# Side-chain changes in a minibinder against a Strongyloidea galectin

An exposed isoleucine, flanked by charged side chains, marks this site on a galectin from Strongyloidea nematodes. All structures and binding outcomes here are computed predictions, not measurements.

The target sequence is: MSNVQFSTEIYNPSNPIEVPVKGFTYGQRLRVVLKPTDKKDKKFHINLKNGDDIVVHFNPRLKDEALVFNSFYQGNWQYEERASVVFPFKKNEIYTIEFVATGQNSVTVHLNGMLLYEFKERQSGWSVSSIEVGGDVFIHSIHIG

The starting 77-residue minibinder is: MMTKEEIKEQAQELKDNLGDPRLASVEVIMPDEDHPDSLYLIFYDEFDSYSAQLKIPYSEDFTKEDIKKYFNDFIKK

Predicted structure:
């Protein structure tokens, strides 16, 4: 038996928070434990970034009941993608969100173990240098492997 | 009334006695102002992947027996 060990674990961080990541390659996982809050606009985001670019923008919107994905490249938002699952987030409930790097130039997004979406890379040669979490959310922990 | 550390120790003992590889580790999230009447146990499997979570009602009368009760009900599922 082998266990995946996270090299960086941050508990009770500020909001927003941006944490460096030393790459994000096949078999690696990023985990955020959080609860959505209802104190502002009822949306939060998790960004897997490469410098100023956002490789994966994950943006649950509780008002719209939409799981929105996008990317930000060279100063421009690209096009939105939306997961076609029943919206799973309720305010003030605890969720474990995991991003898994696949060997097929994509990231799978999991909620409490359930696959929500596979976001395909839009730019070849991309990498992840940080993870950023913010918005209408309480962040319990961030785990980087 | 129990501390986070006492709850974690009890939950660890219960999962260790069970020996299920799907419940290899546990984290505890205590009540706060947004969920003042519940705590959460989050279980990860032997590969450190999310396995399950258990929301437990919490009150000033909370004891080890409450953890045991809710854990036992949880594993029957």
């Amino acid at each position: 038996m082998s266990n995946v060990q996270f090299s960086t674990e941050i508990y009770n961080p500020s909001n927003p928070i941006e944490v460096p990541v030393k790459g994000f390659t096949y078999g690696q996982r990023l985990r955020v434990v959080l609860k959505p809050t209802d104190k502002k606009d009822k949306k939060f985001h998790i960004n897997l970034k490469n410098g100023d670019d956002i490789v994966v923008h994950f943006n649950p919107r509780l008002k719209d009941e939409a799981l929105v994905f996008n990317s930000f490249y060279q100063g421009n938002w690209q096009y939105e993608e939306r997961a076609s699952v029943v919206f799973p987030f309720k305010k003030n409930e605890i969720y474990t969100i995991e991003f898994v790097a696949t060997g097929q130039n994509s990231v799978t997004v999991h909620l409490n173990g359930m696959l929500l979406y596979e976001f395909k890379e839009r730019q070849s040669g991309w990498s992840v240098s940080s993870i950023e979490v913010g918005g209408d959310v309480f962040i319990h922990s961030i785990h980087i492997g | 009334m129990m501390t986070k550390e006492e709850i974690k120790e009890q939950a660890q003992e219960l999962k260790d006695n069970l020996g299920d590889p799907r419940l290899a580790s546990v984290e505890v999230i205590m009540p706060d102002e947004d969920h003042p009447d519940s705590l959460y146990l989050i279980f990860y499997d032997e590969f450190d992947s999310y396995s399950a979570q258990l929301k437990i009602p919490y009150s000033e009368d909370f004891t080890k027996e409450d953890i045991k009760k809710y854990f036992n009900d949880f594993i029957k599922k």

That isoleucine is target Ile94, covered by binder Ile29 and Tyr40. One acidic binder loop faces target Lys35 and Lys39, and another meets target Arg29 and Arg31. Each step mutates the running best, initially the starting binder.

1. Tyrosine 40 to leucine with tyrosine 50 to lysine sharply reduces predicted binding. Tyr40, on strand 2, hydrogen-bonds to target Glu93, while loop residue Tyr50 lies against target Thr96 and Asn112. The variant has no reliable placement, perhaps because both aromatic surfaces are gone.

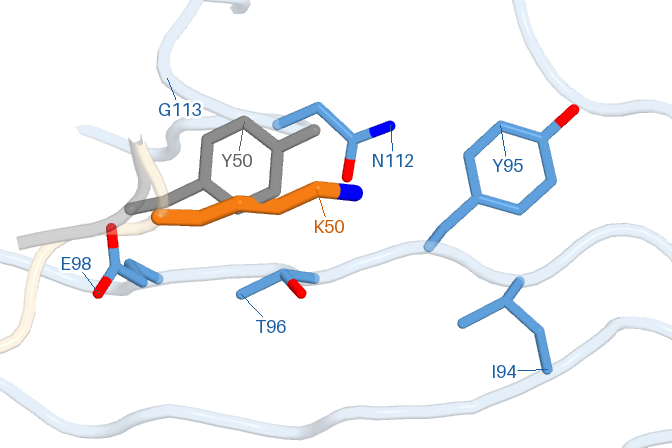
Tyrosine 50 to lysine is overlaid on the earlier pose, old side chain gray and new orange, with target residues including Thr96 and Asn112 blue. The close-ups each come from a single predicted structure, whose polar contacts are dashed; a bond that most other predictions lack is treated as absent in the text.

2. Isoleucine 29 to lysine with tyrosine 40 to lysine is strongly disfavored by the calculation. Ile29, on strand 1, rests on target Ile94 and His140. No convincing complex emerges, plausibly because charges replace the hydrophobic cover over Ile94.

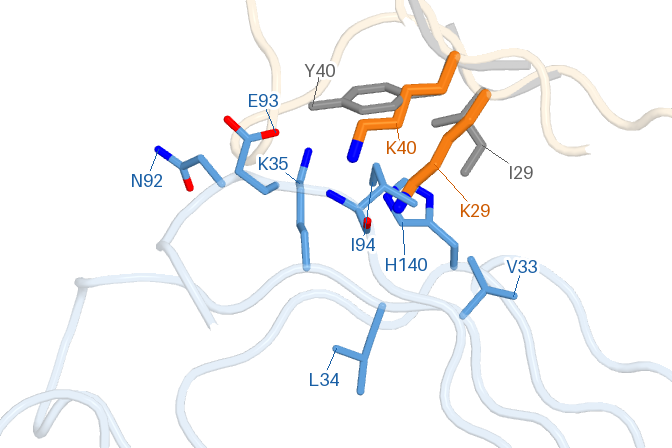
The lysine mutations at 29 and 40 are overlaid on the earlier pose near target Ile94 and His140.

3. With tyrosine 44 to valine and aspartate 48 to methionine, predicted affinity decreases steeply. Strand 2's Tyr44 leans on target Arg31, which also forms a salt bridge with loop residue Asp48. The new pose is uncertain, but the replacements offer that arginine neither ring nor charge.

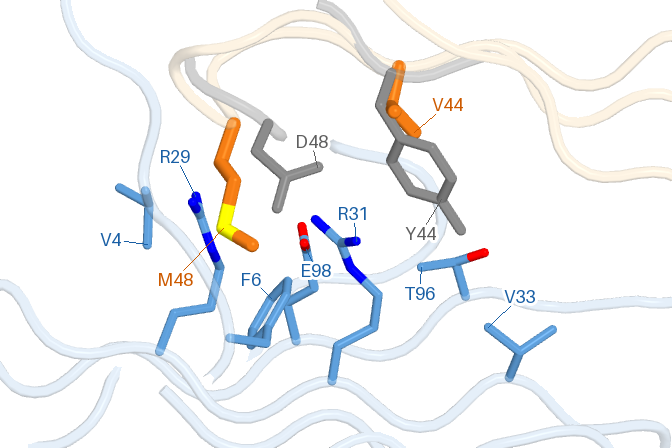
New Val44 and Met48 are superimposed on the earlier pose beside target Val4 and Arg31.

4. Isoleucine 29 to aspartate with lysine 55 to arginine is far inferior by the score. Arginine could in principle preserve strand 3's salt bridge to target Glu93, so a carboxylate against target Ile94 is the likelier problem, though no dependable pose confirms it.

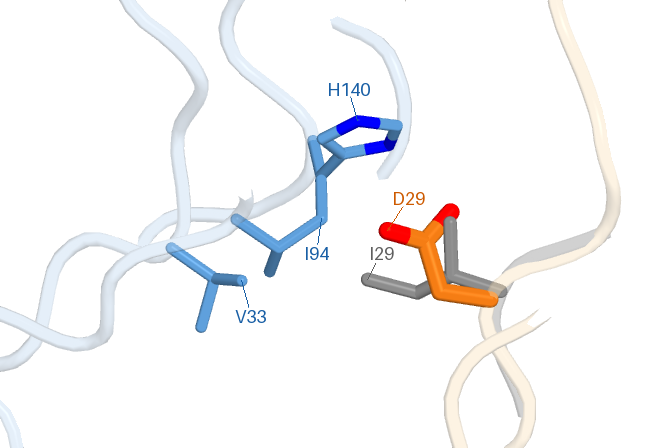
Isoleucine 29 to aspartate is overlaid on the earlier pose near target Val33, Ile94 and His140.

5. Tyrosine 44 to aspartate with serine 49 to isoleucine greatly reduces predicted binding. The ring against target Arg31 and the loop hydroxyl bonded to target Arg29 both go. Either loss could explain why the variant cannot be placed reliably.

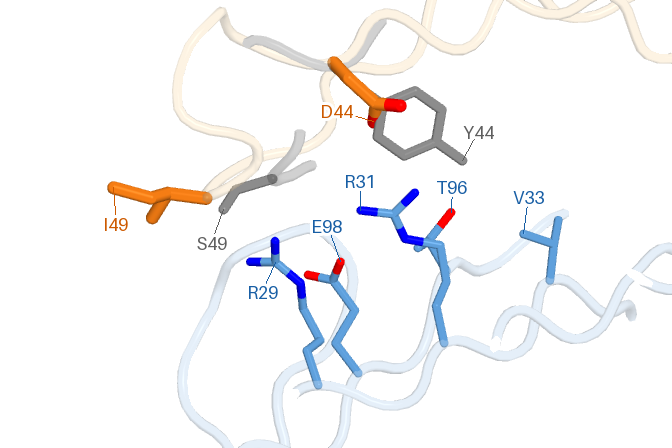
New Asp44 and Ile49 are superimposed on the earlier pose beside target Arg29 and Arg31.

6. Glutamate 27 to histidine with isoleucine 29 to valine leaves predicted binding essentially unchanged. On strand 1, histidine settles against target Tyr11, which glutamate only grazes, and valine still reaches target Ile94 and His140. A smaller hydrophobe seems tolerated, but neither mutation is kept.

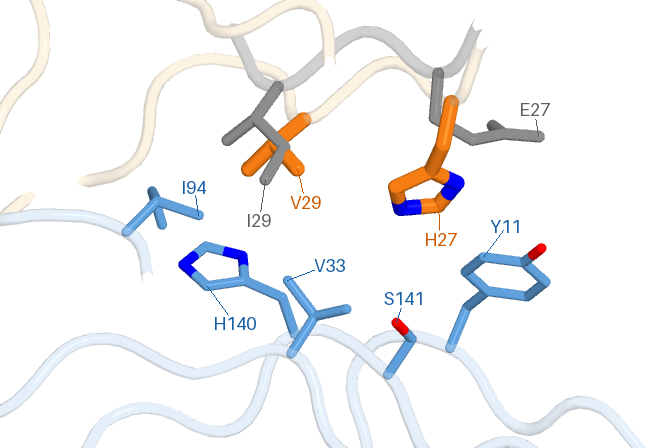
New His27 and Val29 appear with target Tyr11, Ile94 and His140.

7. Glutamate 27 to proline with glutamate 46 to aspartate is disfavored by the calculation. The glutamates merely brush target Tyr11 and Ser2, respectively, and the new pose is uncertain, so contacts explain little. Proline may disturb strand 1.

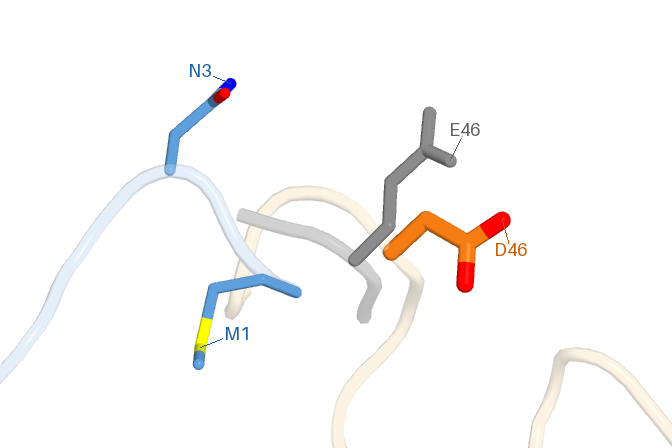
Glutamate 46 to aspartate is shown near target Met1 and Asn3.

8. After aspartate 32 to proline and tyrosine 50 to valine, predicted affinity decreases. The binder shifts, with loop residue Pro32 touching target Phe138 and Val50 making a backbone hydrogen bond to target Asn112. Target Lys35 loses its bonds to binder positions 32, 34 and 35, which probably outweighs the gains.

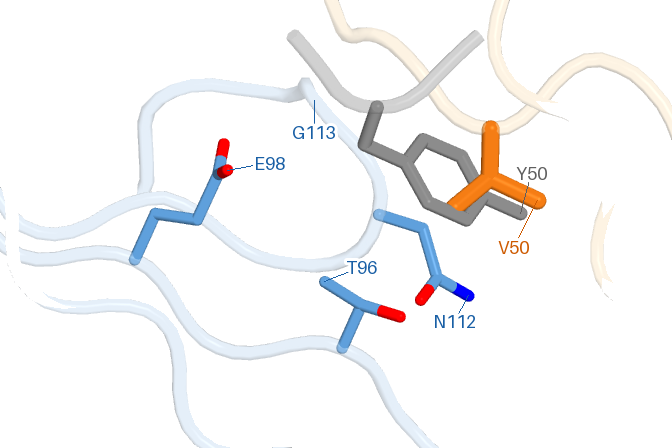
Tyrosine 50 to valine is shown with target Thr96 and Asn112.

9. Aspartate 48 to asparagine with serine 49 to aspartate greatly improves predicted binding, giving a new running best. Asp49 turns a hydrogen bond with target Arg29 into a salt bridge. Asn48 trades the salt bridge to target Arg31 for a hydrogen bond, and both it and binder Phe47 now bond to the backbone of target Val4. Moving the charge along the loop appears to improve the fit.

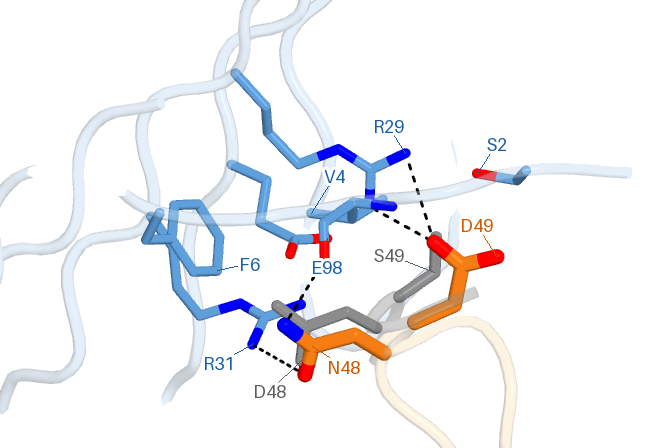
New Asn48 and Asp49 appear with target Val4, Arg29 and Arg31.

10. Aspartate 32 to glutamate with tyrosine 40 to tryptophan is superior by the score, and both carry forward. The longer glutamate lies along target Lys35 and keeps the salt bridge, while tryptophan covers target Ile94 but gives up the hydrogen bond to Glu93. Better packing may offset the salt bridges lost by binder Glu33 and Asp34.

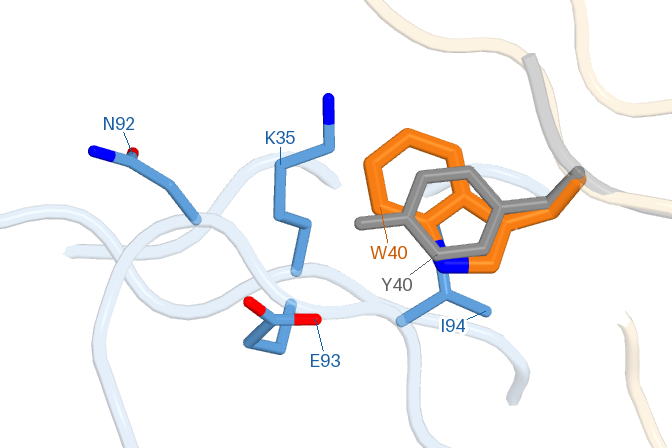
Tyrosine 40 to tryptophan is shown beside target Glu93 and Ile94.

11. Glutamate 27 to isoleucine with asparagine 48 to glutamine is heavily disfavored by the calculation. No trustworthy pose results. Glu27 makes only glancing contact, so suspicion falls on glutamine, whose extra methylene could misalign the amide that bonds to target Val4.

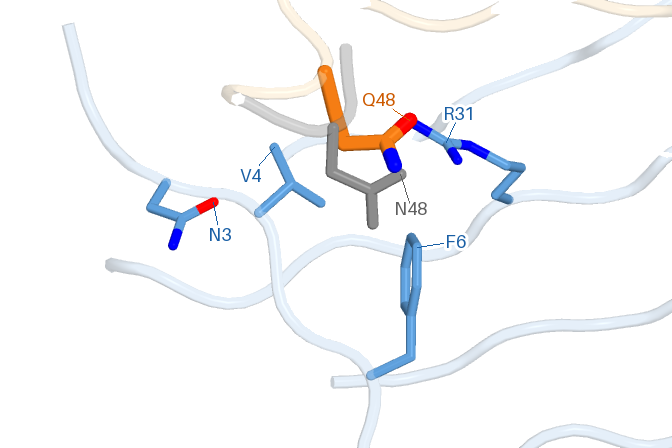
Asparagine 48 to glutamine is overlaid on the earlier pose near target Val4 and Arg31.

12. With histidine 35 to leucine and asparagine 48 to tryptophan, predicted affinity decreases sharply. Loop residue Leu35 touches target Asn92 without histidine's hydrogen bond. Trp48 keeps the backbone bond to target Arg31 but loses hold of Val4, suggesting that bulk cannot replace these polar contacts.

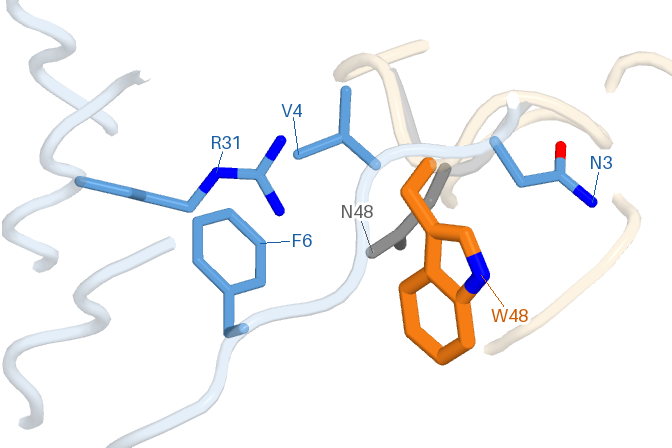
Asparagine 48 to tryptophan is shown with target Val4, Phe6 and Arg31.

13. Isoleucine 29 to asparagine with glutamine 53 to tyrosine severely reduces predicted binding. One mutation puts a polar group where isoleucine meets target Ile94, and the other removes the strand 3 amide bonded to that residue's backbone. With the placement unresolved, either could be responsible.

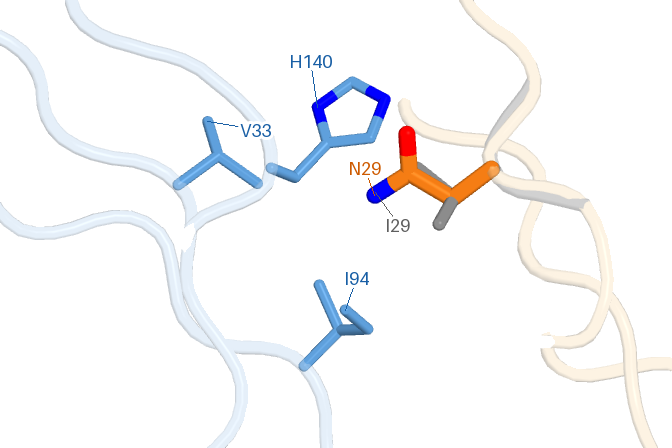
Isoleucine 29 to asparagine is overlaid on the earlier pose near target Ile94 and His140.

14. Isoleucine 29 to valine with histidine 35 to aspartate increases predicted affinity, and this becomes the running best. Valine preserves the contacts with target Ile94 and His140, while Asp35 exchanges a hydrogen bond to target Asn92 for a salt bridge to target Lys35. Binder Glu27 gains a bond to target Tyr11, and binder Lys55 loses its salt bridge. Step 6 hints that aspartate is the useful change, without isolating it.

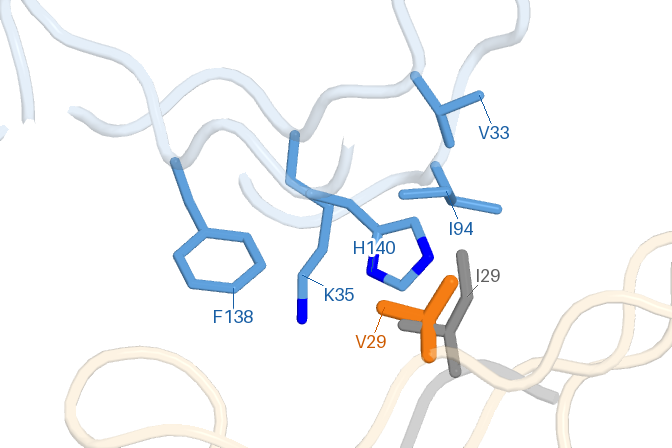
Isoleucine 29 to valine is shown with target Val33, Ile94 and His140.

15. Lysine 69 to glutamate with isoleucine 75 to valine leaves predicted binding about the same. Both sit on helix 2, without persistent target contact before or after, and neither is retained.

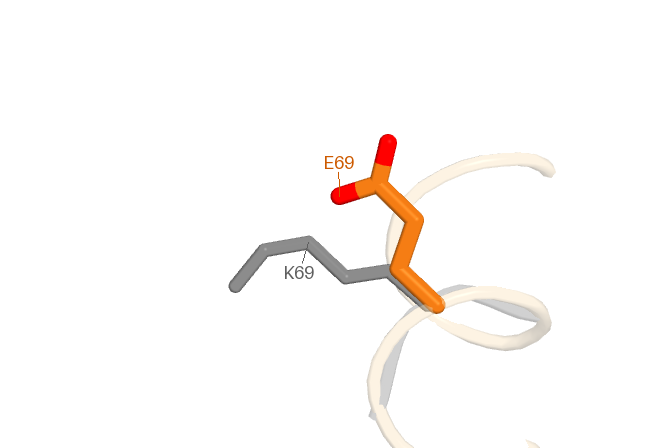
Lysine 69 to glutamate is shown with no target residue close enough to draw.

16. Phenylalanine 47 to tyrosine with glutamine 53 to tyrosine is markedly inferior by the score. Tyr47 keeps the backbone bond to target Val4 but leaves Met1. Tyr53 touches target Ile94 without bonding to its backbone, which may leave a polar group unsatisfied.

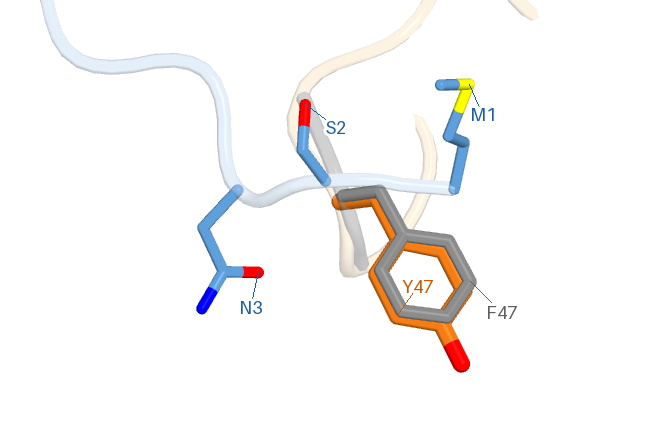
Phenylalanine 47 to tyrosine is shown near target Met1, Ser2 and Asn3.

17. Reverting tryptophan 40 to tyrosine and asparagine 48 to aspartate reduces predicted binding. Tyr40 still covers target Ile94 and bonds to the backbone of Asn92. Asp48 forms salt bridges with target Arg29 and Arg31, but the loop's bonds to target Val4 disappear. That backbone attachment may be worth more than extra charge pairing.

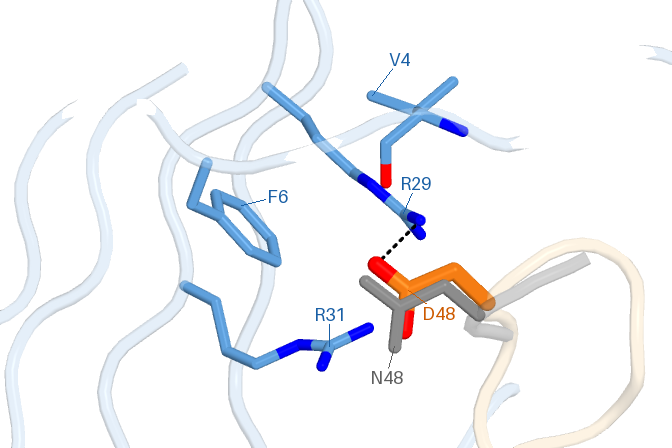
Asparagine 48 to aspartate is shown with target Val4, Arg29 and Arg31.

18. Tyrosine 44 to glutamine with tyrosine 50 to serine is strongly disfavored by the calculation. Together the rings cover target Arg31, Thr96, Asn112 and Gly113, a surface their replacements scarcely reach. The lost coverage probably matters, and binder Glu27 and Gln53 also lose hydrogen bonds.

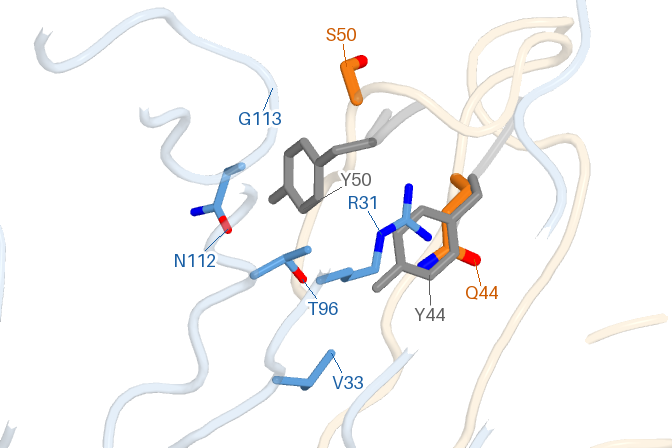
New Gln44 and Ser50 appear with target Arg31, Thr96 and Asn112.

The best design overall comes from step 14 and carries Val29, Glu32, Asp35, Trp40, Asn48 and Asp49. Its predicted binding is greatly improved over the start, and its interface is modelled with confidence.

Its sequence is: MMTKEEIKEQAQELKDNLGDPRLASVEVVMPEEDDPDSLWLIFYDEFNDYSAQLKIPYSEDFTKEDIKKYFNDFIKK

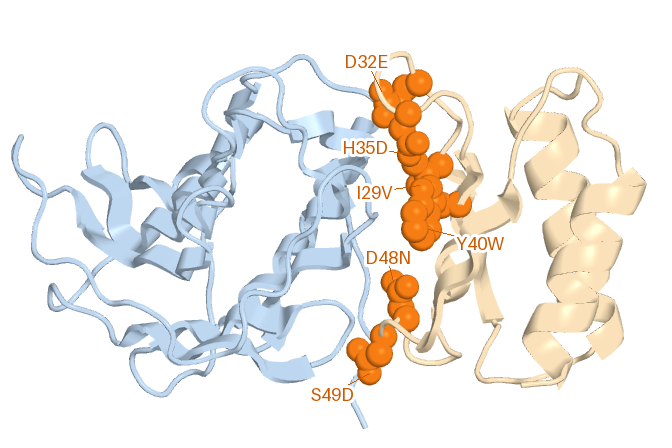
The final complex has the target pale blue, the binder pale orange and side chains differing from the start as orange spheres.

Because the mutations come in pairs, individual preferences remain inferences. Around target Ile94, the predictions favor hydrophobic cover from the binder: valine or isoleucine at 29, a large aromatic at 40 and Ile42 alongside, with Gln53 bonding to the target backbone. They also favor tyrosines at binder positions 44 and 50, spread over target Arg31, Thr96 and Asn112.

In the binder's loops, the predictions favor acids at 32 and 35 for target Lys35, at 34 for target Lys39, and at 49 for target Arg29. Binder position 48 does best as the short, neutral asparagine, which joins Phe47 in holding the backbone of target Val4. The calculation argues against polar or charged residues at binder position 29, smaller replacements for the aromatic rings, longer side chains at 48, tyrosine at 53, and prolines at 27 or 32.